The surface covered by the binder on this bacterial HicB family protein comprised one face of a helix, the neighbouring strands and their connecting loops, and it mixed hydrophobic side chains with acidic ones. The binder was a 122-residue nanobody, numbered sequentially along its chain rather than by an antibody scheme. All structures and binding effects described here were computed, not measured.

The target sequence was: MSYLKYKGYLGTIEPDLETGELFGKLAFIRDLITYEAETLKALEKAFQESVDGYLESCAELGKSPDQPFKGTFNVRISPELHRKAVLASSNSLNAFVSDAIQEKLMRLGA

The starting nanobody was: QVQLQESGGGLVQAGGSLRLSCAASGSLSIGAYMGWYRQAPGKEREFVATINSFGRPKYADSVKGRFTISRDNAKNTVYLQMNSLKPEDTAVYYCAVAESYLAFRRGEAGYWGQGTQVTVSS

Here is the predicted structure of the unmutated complex.
Amino acid sequence: MSYLKYKGYLGTIEPDLETGELFGKLAFIRDLITYEAETLKALEKAFQESVDGYLESCAELGKSPDQPFKGTFNVRISPELHRKAVLASSNSLNAFVSDAIQEKLMRLGA
Amino acid sequence: QVQLQESGGGLVQAGGSLRLSCAASGSLSIGAYMGWYRQAPGKEREFVATINSFGRPKYADSVKGRFTISRDNAKNTVYLQMNSLKPEDTAVYYCAVAESYLAFRRGEAGYWGQGTQVTVSS
């Protein structure tokens, strides 16, 4: 899936067959922010304007903007893997997991 | 809960102007679309215009160039300036709020006003 990218935000790209327009939303955040346009080029501009408008509105309201990825997440793994990861990580389980994710992503060509 | 109160309707001659207002009470989501639908007697409700909190307007083709939508976020109020009015603009105008552009365009707004009558005489 391809995303528009701007200022750390990701935006979706979707066609609407009823209107013949393109639309999208800011992905992976709780606030629902949408944008629309007739062409992909105009959609990218609408996306960027929506990110800028969202950030400006948050500032005016004293609201912290939602961020799509904060680097904190929960996972469930087997007790055996959990134990092995803790024992292998020496000083930092966070660093161990971060390195493991990097290695996996490199193998996938990311 | 959001409640919508329209005002500014009335009787006007063709070629004239009116300005509609719609004030929302309660909390709106930051990306909410406010705008207008209209319904003439015996016809289905039709989209007129919408604007999000960031100021990006969209219009039905039938009103482009004649109507201007604007929004005051501090007052949670949307305005519709209707110029060069025609008899076919005669309808009850309904204020509406939706969480997305597509929801608004499809008539799937979460909140609707009671409507205000606009009558354009020839």
């Amino acid at each position: 899936m391809s995303y528009l990218k701007y200022k750390g935000y990701l935006g979706t790209i979707e066609p609407d067959l009823e209107t013949g327009e393109l639309f999208g939303k800011l992905a992976f955040i709780r606030d629902l922010i949408t944008y629309e346009a007739e062409t992909l080029k105009a959609l990218e501009k609408a996306f960027q304007e929506s990110v800028d408008g969202y950030l400006e509105s948050c500032a005016e309201l004293g609201k912290s903007p939602d961020q799509p990825f904060k680097g904190t997440f929960n996972v469930r793994i087997s007790p055996e893997l959990h134990r092995k990861a803790v024992l292998a990580s020496s000083n930092s389980l966070n660093a161990f997991v971060s390195d493991a994710i990097q290695e996996k992503l490199m193998r996938l060509g990311a | 809960q959001v409640q919508l109160q329209e005002s500014g309707g009335g009787l006007v001659q063709a070629g004239g102007s009116l300005r509609l207002s719609c004030a929302a009470s309660g909390s709106l989501s930051i990306g909410a679309y406010m705008g207008w639908y209209r319904q003439a007697p015996g016809k289905e409700r039709e989209f007129v215009a919408t604007i999000n909190s960031f100021g990006r307007p969209k219009y039905a083709d039938s009103v482009k160039g004649r109507f201007t939508i604007s929004r005051d976020n501090a007052k949670n109020t949307v305005y519709l300036q209707m110029n060069s009015l025609k008899p076919e603009d005669t309808a009850v105008y309904y204020c509406a709020v939706a969480e997305s552009y597509l929801a608004f365009r499809r008539g799937e707004a979460g909140y609707w006003g009671q409507g205000t009558q606009v009558t354009v005489s020839s």

In the starting model, the nanobody's CDR1 and CDR2 loops lay against the helix and the strand around target Thr34, while CDR3 reached towards target Asp16 and Phe23. Each trial mutated the best design so far, called the reference, and was compared with it.

The first trial put glutamine in place of Phe54 and tyrosine in place of Lys58, both in CDR2, and was expected to reduce affinity. Phe54 had rested on target Ile33, Ser50, Gly53 and Tyr54, and Lys58 had formed a salt bridge with target Glu21. The variant could not be placed reliably, and either the lost ring or the lost charge may have been responsible.

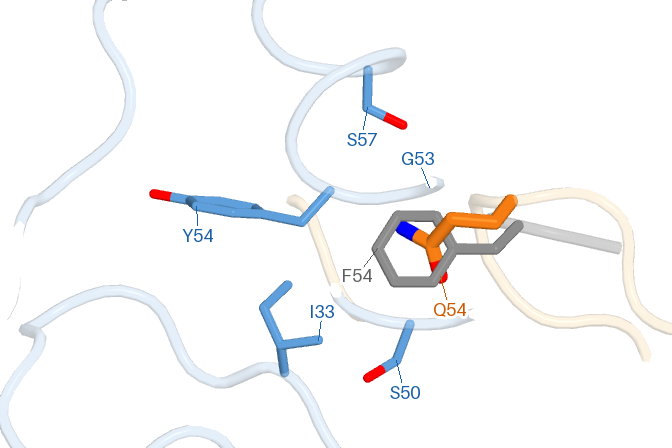
Glutamine (orange) in place of Phe54 (gray), with target Ile33, Ser50, Gly53 and Tyr54 in blue. Throughout, dashed lines are the polar contacts of just the one model drawn; the text counts only contacts that most of the models share.

Isoleucine in place of Leu102 and serine in place of Arg106, in CDR3, left predicted affinity about the same. Isoleucine lay against target Asp16 and Phe23 as leucine had, whereas serine gave up the salt bridges to target Asp16 and Glu18. Those bridges therefore seemed dispensable here, but the reference was retained.

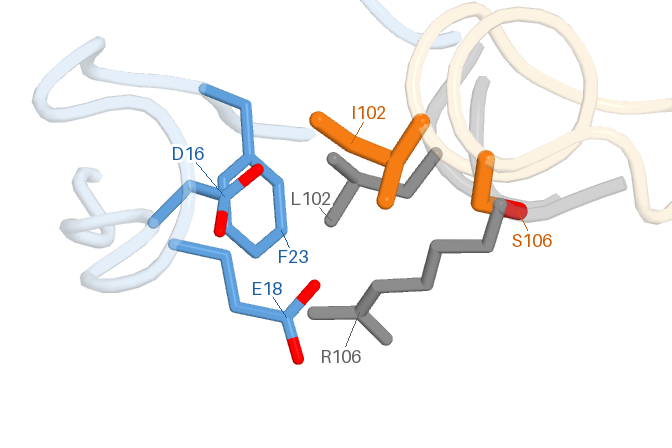
Isoleucine in place of Leu102 and serine in place of Arg106, with target Asp16, Glu18 and Phe23.

With arginine in place of Tyr33 in CDR1 and alanine in place of Leu102, the nanobody was predicted to bind more weakly. Arginine exchanged the tyrosine's hydrogen bonds to target Thr34 and Glu36 for a salt bridge with Glu36, alanine no longer reached target Phe23, and the binding pose changed. The new charge pair apparently did not offset these losses.

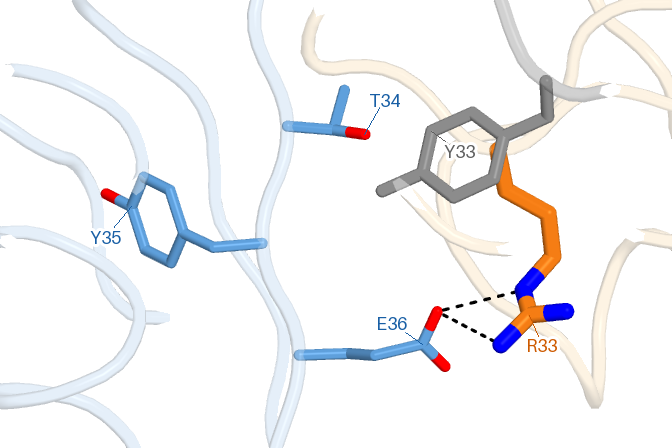
Arginine in place of Tyr33, with target Thr34, Tyr35 and Glu36.

Phenylalanine in place of both Tyr101 and Leu102 made no appreciable difference to expected affinity and was not adopted. Position 101 lost its hydrogen bonds to target Glu21 and Thr34 but still leaned on Glu36, and Phe102 covered target Asp16 and Phe23. The ring of Tyr101 thus appeared to matter more than its hydroxyl.

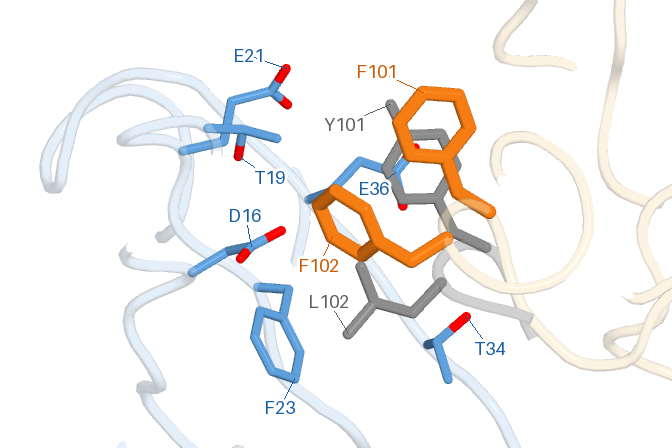
Phenylalanine in place of Tyr101 and Leu102, with target Asp16, Glu21, Phe23 and Glu36.

Leucine in place of Phe54, together with asparagine in place of Arg106, was expected to reduce affinity sharply. No dependable complex emerged. Since the Arg106 salt bridges had been given up earlier without evident cost, suspicion fell on the loss of the flat ring against the target helix, although neither mutation was tested alone.

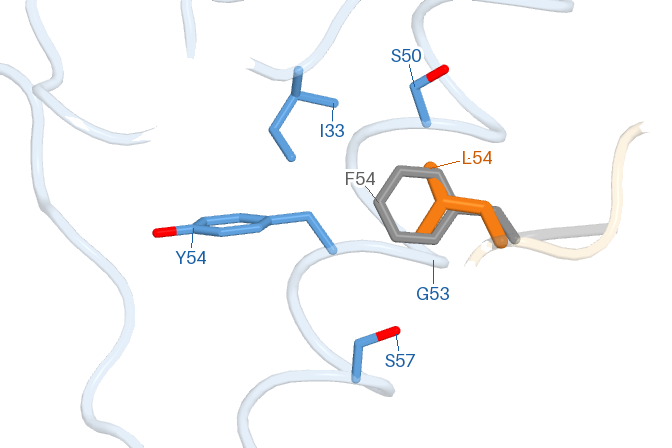
Leucine in place of Phe54, with target Ile33, Ser50, Gly53 and Tyr54.

A variant with histidine in place of Ile30, in CDR1, was predicted to bind far more weakly. The isoleucine had nestled among target Asp31, Tyr54, Ser57, Cys58 and Leu61, and without it the binder's position became uncertain. A polar ring probably suited this largely hydrophobic patch poorly.

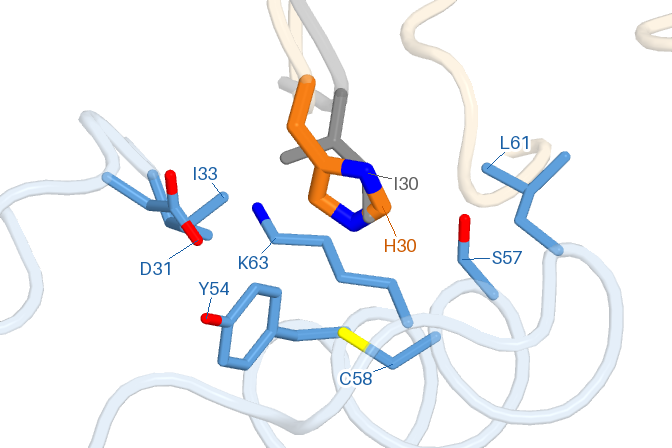
Histidine in place of Ile30, with target Tyr54, Ser57, Cys58 and Leu61.

The next trial combined leucine in place of Phe54 with glutamine in place of Leu102, and predicted binding was weaker. Leu54 still met target Ser50 and Gly53 but no longer Ile33 or Tyr54, while Gln102 kept only target Phe23. Binder Tyr33 and Tyr101 also lost hydrogen bonds. Leucine seemed too small to span the surface that phenylalanine had covered.

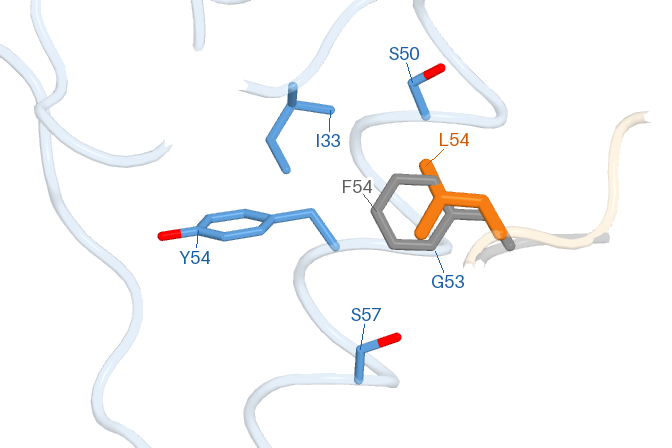
Leucine in place of Phe54, with target Ile33, Ser50, Gly53 and Tyr54.

Threonine in place of Ile30 and isoleucine in place of Phe54 were together expected to reduce affinity greatly. Both original side chains had pressed on target Tyr54 and its neighbours. The variant found no well-defined position, plausibly because both hydrophobic contacts with the helix were diminished at once.

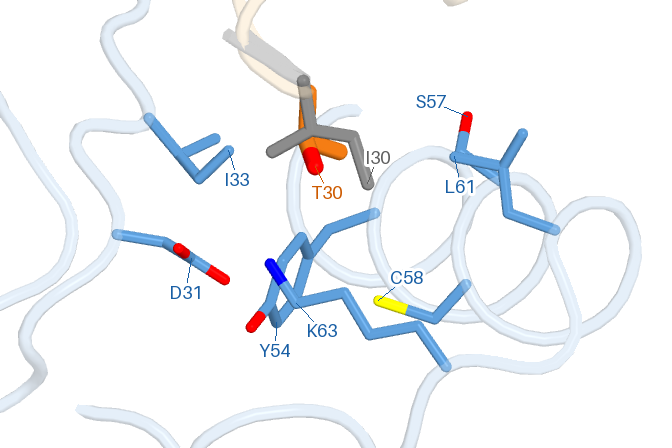
Threonine in place of Ile30, with target Tyr54, Ser57, Cys58 and Leu61.

Much weaker binding was predicted for arginine in place of Phe54 with tyrosine in place of Arg56. Arg56 had hydrogen-bonded to target Ser50 and the backbone of Thr34. The variant's contacts could not be established, but it offered a charged group where a hydrophobic ring had sat, and a ring where a flexible hydrogen-bond donor had been.

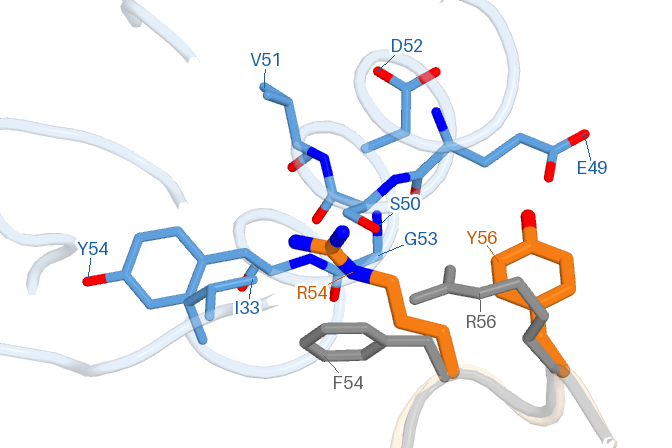
Arginine in place of Phe54 and tyrosine in place of Arg56, laid onto the reference pose, with target Ile33, Glu49, Ser50 and Tyr54.

Proline in place of Ser29 in CDR1 and glycine in place of Ser53 in CDR2 were expected to enhance affinity. Neither serine had held the target; proline did not either, and glycine only grazed target Ser57. Elsewhere, binder Lys58 switched its salt bridge from Glu21 to Glu36, binder Glu99 and Ser100 settled on target Leu32 and Thr34, and Tyr33 lost its hydrogen bonds to Thr34. Proline restricts a backbone and glycine frees it, so the pair may have acted through loop shape. This variant became the reference.

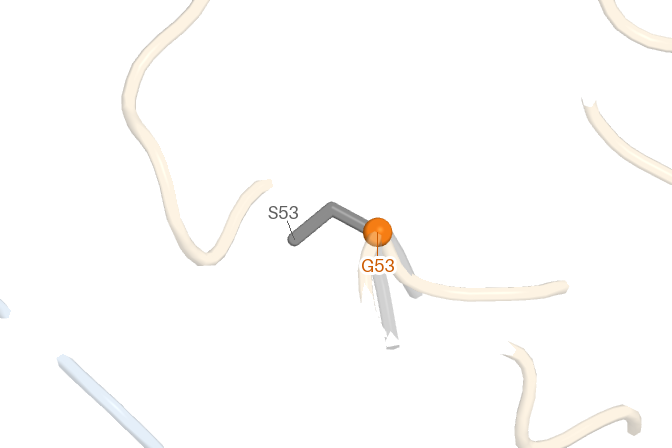
Glycine in place of Ser53, with no target residue close enough to be drawn.

On that background, threonine in place of Ile30 and isoleucine in place of Tyr33 gave a design predicted to bind much more weakly. Thr30 hydrogen-bonded to target Lys63 but retained only Tyr54 of its former packing partners, and Ile33 could not reproduce the hydrogen bond to target Glu36. The new polar contact was apparently poor compensation.

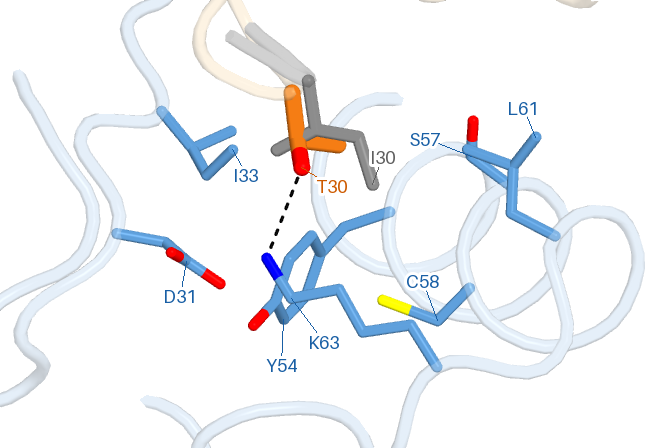
Threonine in place of Ile30, with target Tyr54, Cys58, Leu61 and Lys63.

Arginine in place of Tyr101 was expected to reduce affinity severely. The tyrosine had lain against target Glu36, and although arginine might have paired with that carboxylate, no reliable complex formed in the prediction. Given the earlier tolerance of phenylalanine, the position seemed to need a ring more than a complementary charge.

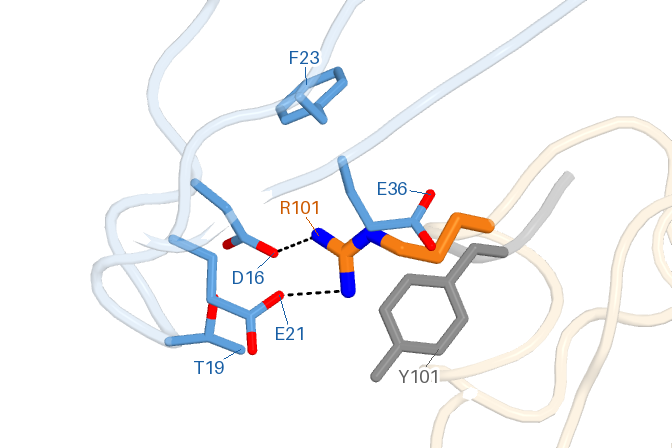
Arginine in place of Tyr101, with target Glu21, Phe23 and Glu36.

Tested alone, threonine in place of Ile30 was predicted to weaken binding greatly. The binder's placement on the target became doubtful, showing that this mutation was sufficient for a large computed loss. Threonine is branched like isoleucine but shorter and polar, and presumably covered the patch around target Tyr54 and Leu61 inadequately.

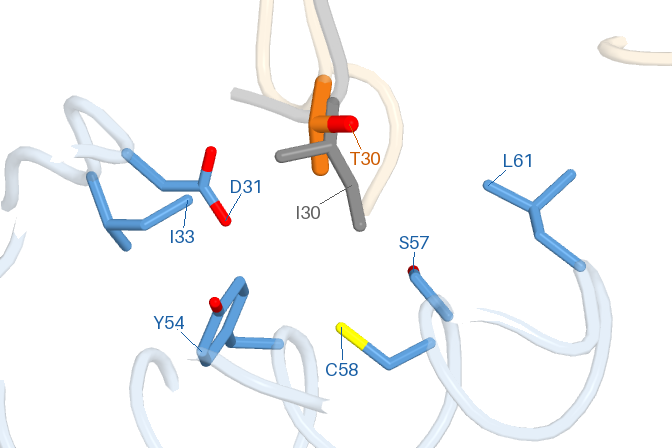
Threonine in place of Ile30, with target Tyr54, Ser57, Cys58 and Leu61.

With arginine in place of Leu102 and methionine in place of Phe104, the nanobody was predicted to bind more tightly. Arg102 preserved the packing on target Phe23 and added a salt bridge to Asp16, a double role suited to its long chain and charged tip. Position 104 made no lasting contact before or after, and binder Ile30 slipped off target Leu61. Arginine was the likelier contributor, though not isolated, and both mutations entered the reference.

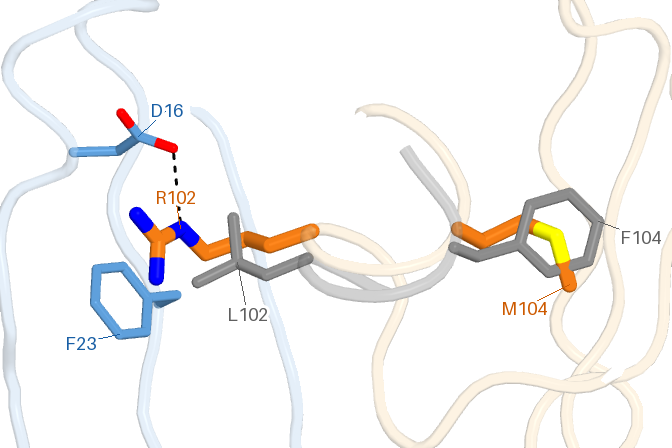
Arginine in place of Leu102 and methionine in place of Phe104, with target Asp16 and Phe23.

Threonine in place of Tyr101 and asparagine in place of Arg102 were expected to reduce affinity substantially. They hydrogen-bonded to target Glu36 and Asp16, respectively, but the salt bridge and the packing on Glu36 and Phe23 were gone. Although binder Tyr33 regained its bonds to target Thr34, short polar side chains seemed unable to replace the larger ones.

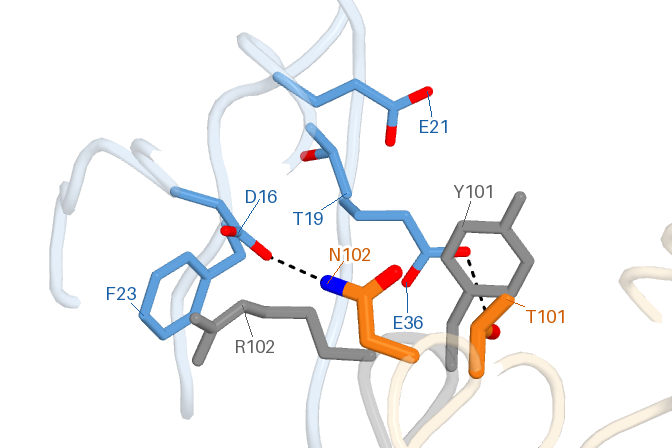
Threonine in place of Tyr101 and asparagine in place of Arg102, with target Asp16, Phe23 and Glu36.

For phenylalanine in place of Ile30, the prediction was far weaker binding. The ring kept target Tyr54, Ser57 and Cys58, left Asp31, and reached Ile33, Leu61 and Lys63. This broader contact did not explain the result; the ring may simply have had the wrong shape for the site.

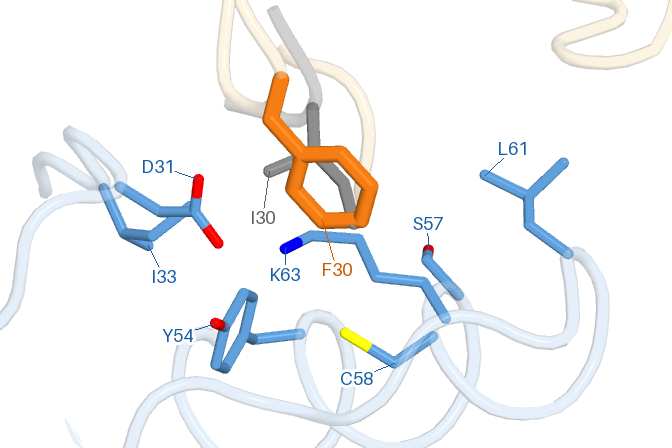
Phenylalanine in place of Ile30, with target Ile33, Tyr54, Cys58, Leu61 and Lys63.

Leucine in place of Gly53 and lysine in place of Arg102 lowered the expected affinity. Leu53 rested on target Ser57, but Lys102 only brushed Asp16 and Phe23, and binder Arg56 lost its hydrogen bond to target Ser50. Positive charge alone did not reproduce the arginine's contacts, and the added bulk at position 53 may also have disturbed CDR2.

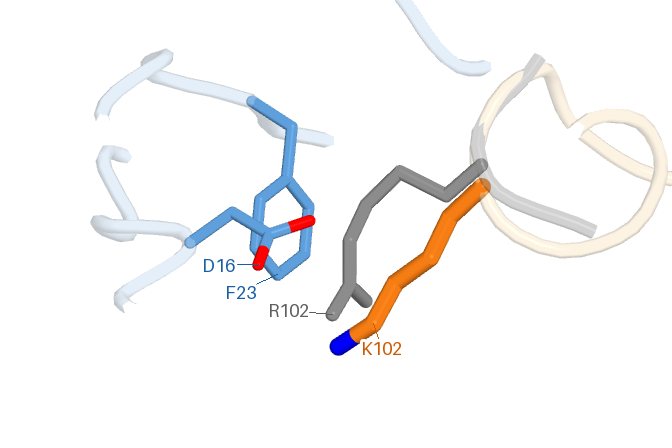
Lysine in place of Arg102, with target Asp16 and Phe23.

Aspartate in place of Asn52, in CDR2, was expected to enhance affinity. Neither residue engaged the target steadily. Binder Ile30, however, moved from target Asp31 and Cys58 towards Leu61 and Lys63, and Tyr33 came to lie against Glu36. The effect was presumably indirect, perhaps through the seating of the loops, and the mutation was carried forward.

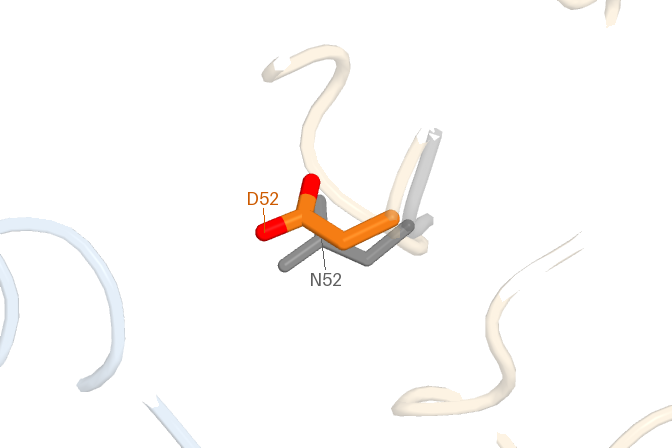
Aspartate in place of Asn52, with no target residue close enough to be drawn.

A variant with alanine in place of Ile30 was predicted to bind more weakly. Isoleucine had pressed on target Tyr54, Leu61 and Lys63, whereas alanine made only glancing contact with Ile33, Tyr54 and Ser57. A methyl group probably left the patch underfilled, and the reference was kept.

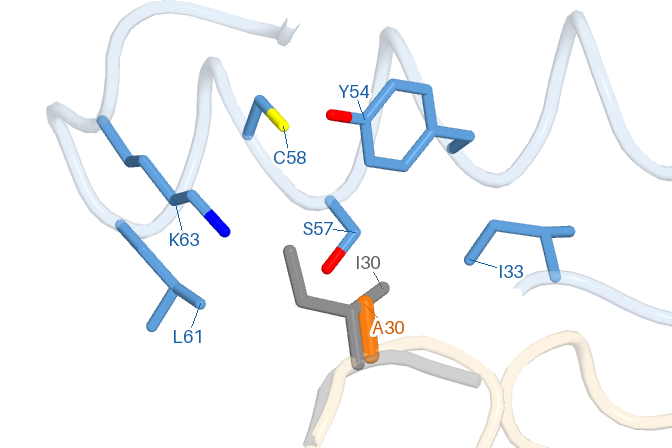
Alanine in place of Ile30, with target Tyr54, Ser57, Leu61 and Lys63.

The best design overall thus carried Pro29, Asp52, Gly53, Arg102 and Met104. It was predicted to bind far more tightly than the starting nanobody, with a confidently modelled interface.

Its sequence was: QVQLQESGGGLVQAGGSLRLSCAASGSLPIGAYMGWYRQAPGKEREFVATIDGFGRPKYADSVKGRFTISRDNAKNTVYLQMNSLKPEDTAVYYCAVAESYRAMRRGEAGYWGQGTQVTVSS

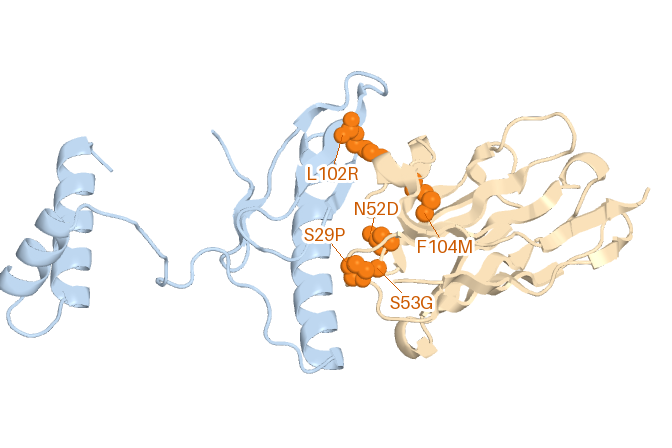
The final complex, with the target in pale blue, the binder in pale orange and side chains that differ from the start as orange spheres.

Along the target helix, the predictions favored isoleucine at binder position 30, against Tyr54 and Leu61, and phenylalanine at position 54, over Ile33, Ser50, Gly53 and Tyr54. Smaller, polar and aromatic replacements for Ile30 all fared worse, as did every variant lacking Phe54, though those always carried a second mutation. Binder Arg56 added polar contacts with target Ala46, Glu49 and Ser50.

On the strands, the predictions favored an aromatic ring at position 101, which joined binder Tyr33 and Lys58 around target Glu36, and arginine at position 102, which could both cover target Phe23 and pair with Asp16. The salt bridge from binder Arg106 to target Glu18 appeared less important. The preferred designs also carried loop mutations with little direct contact, at positions 29, 52, 53 and 104. What the predictions most consistently disfavored was giving up well-fitted packing in exchange for a short polar side chain or a charge alone.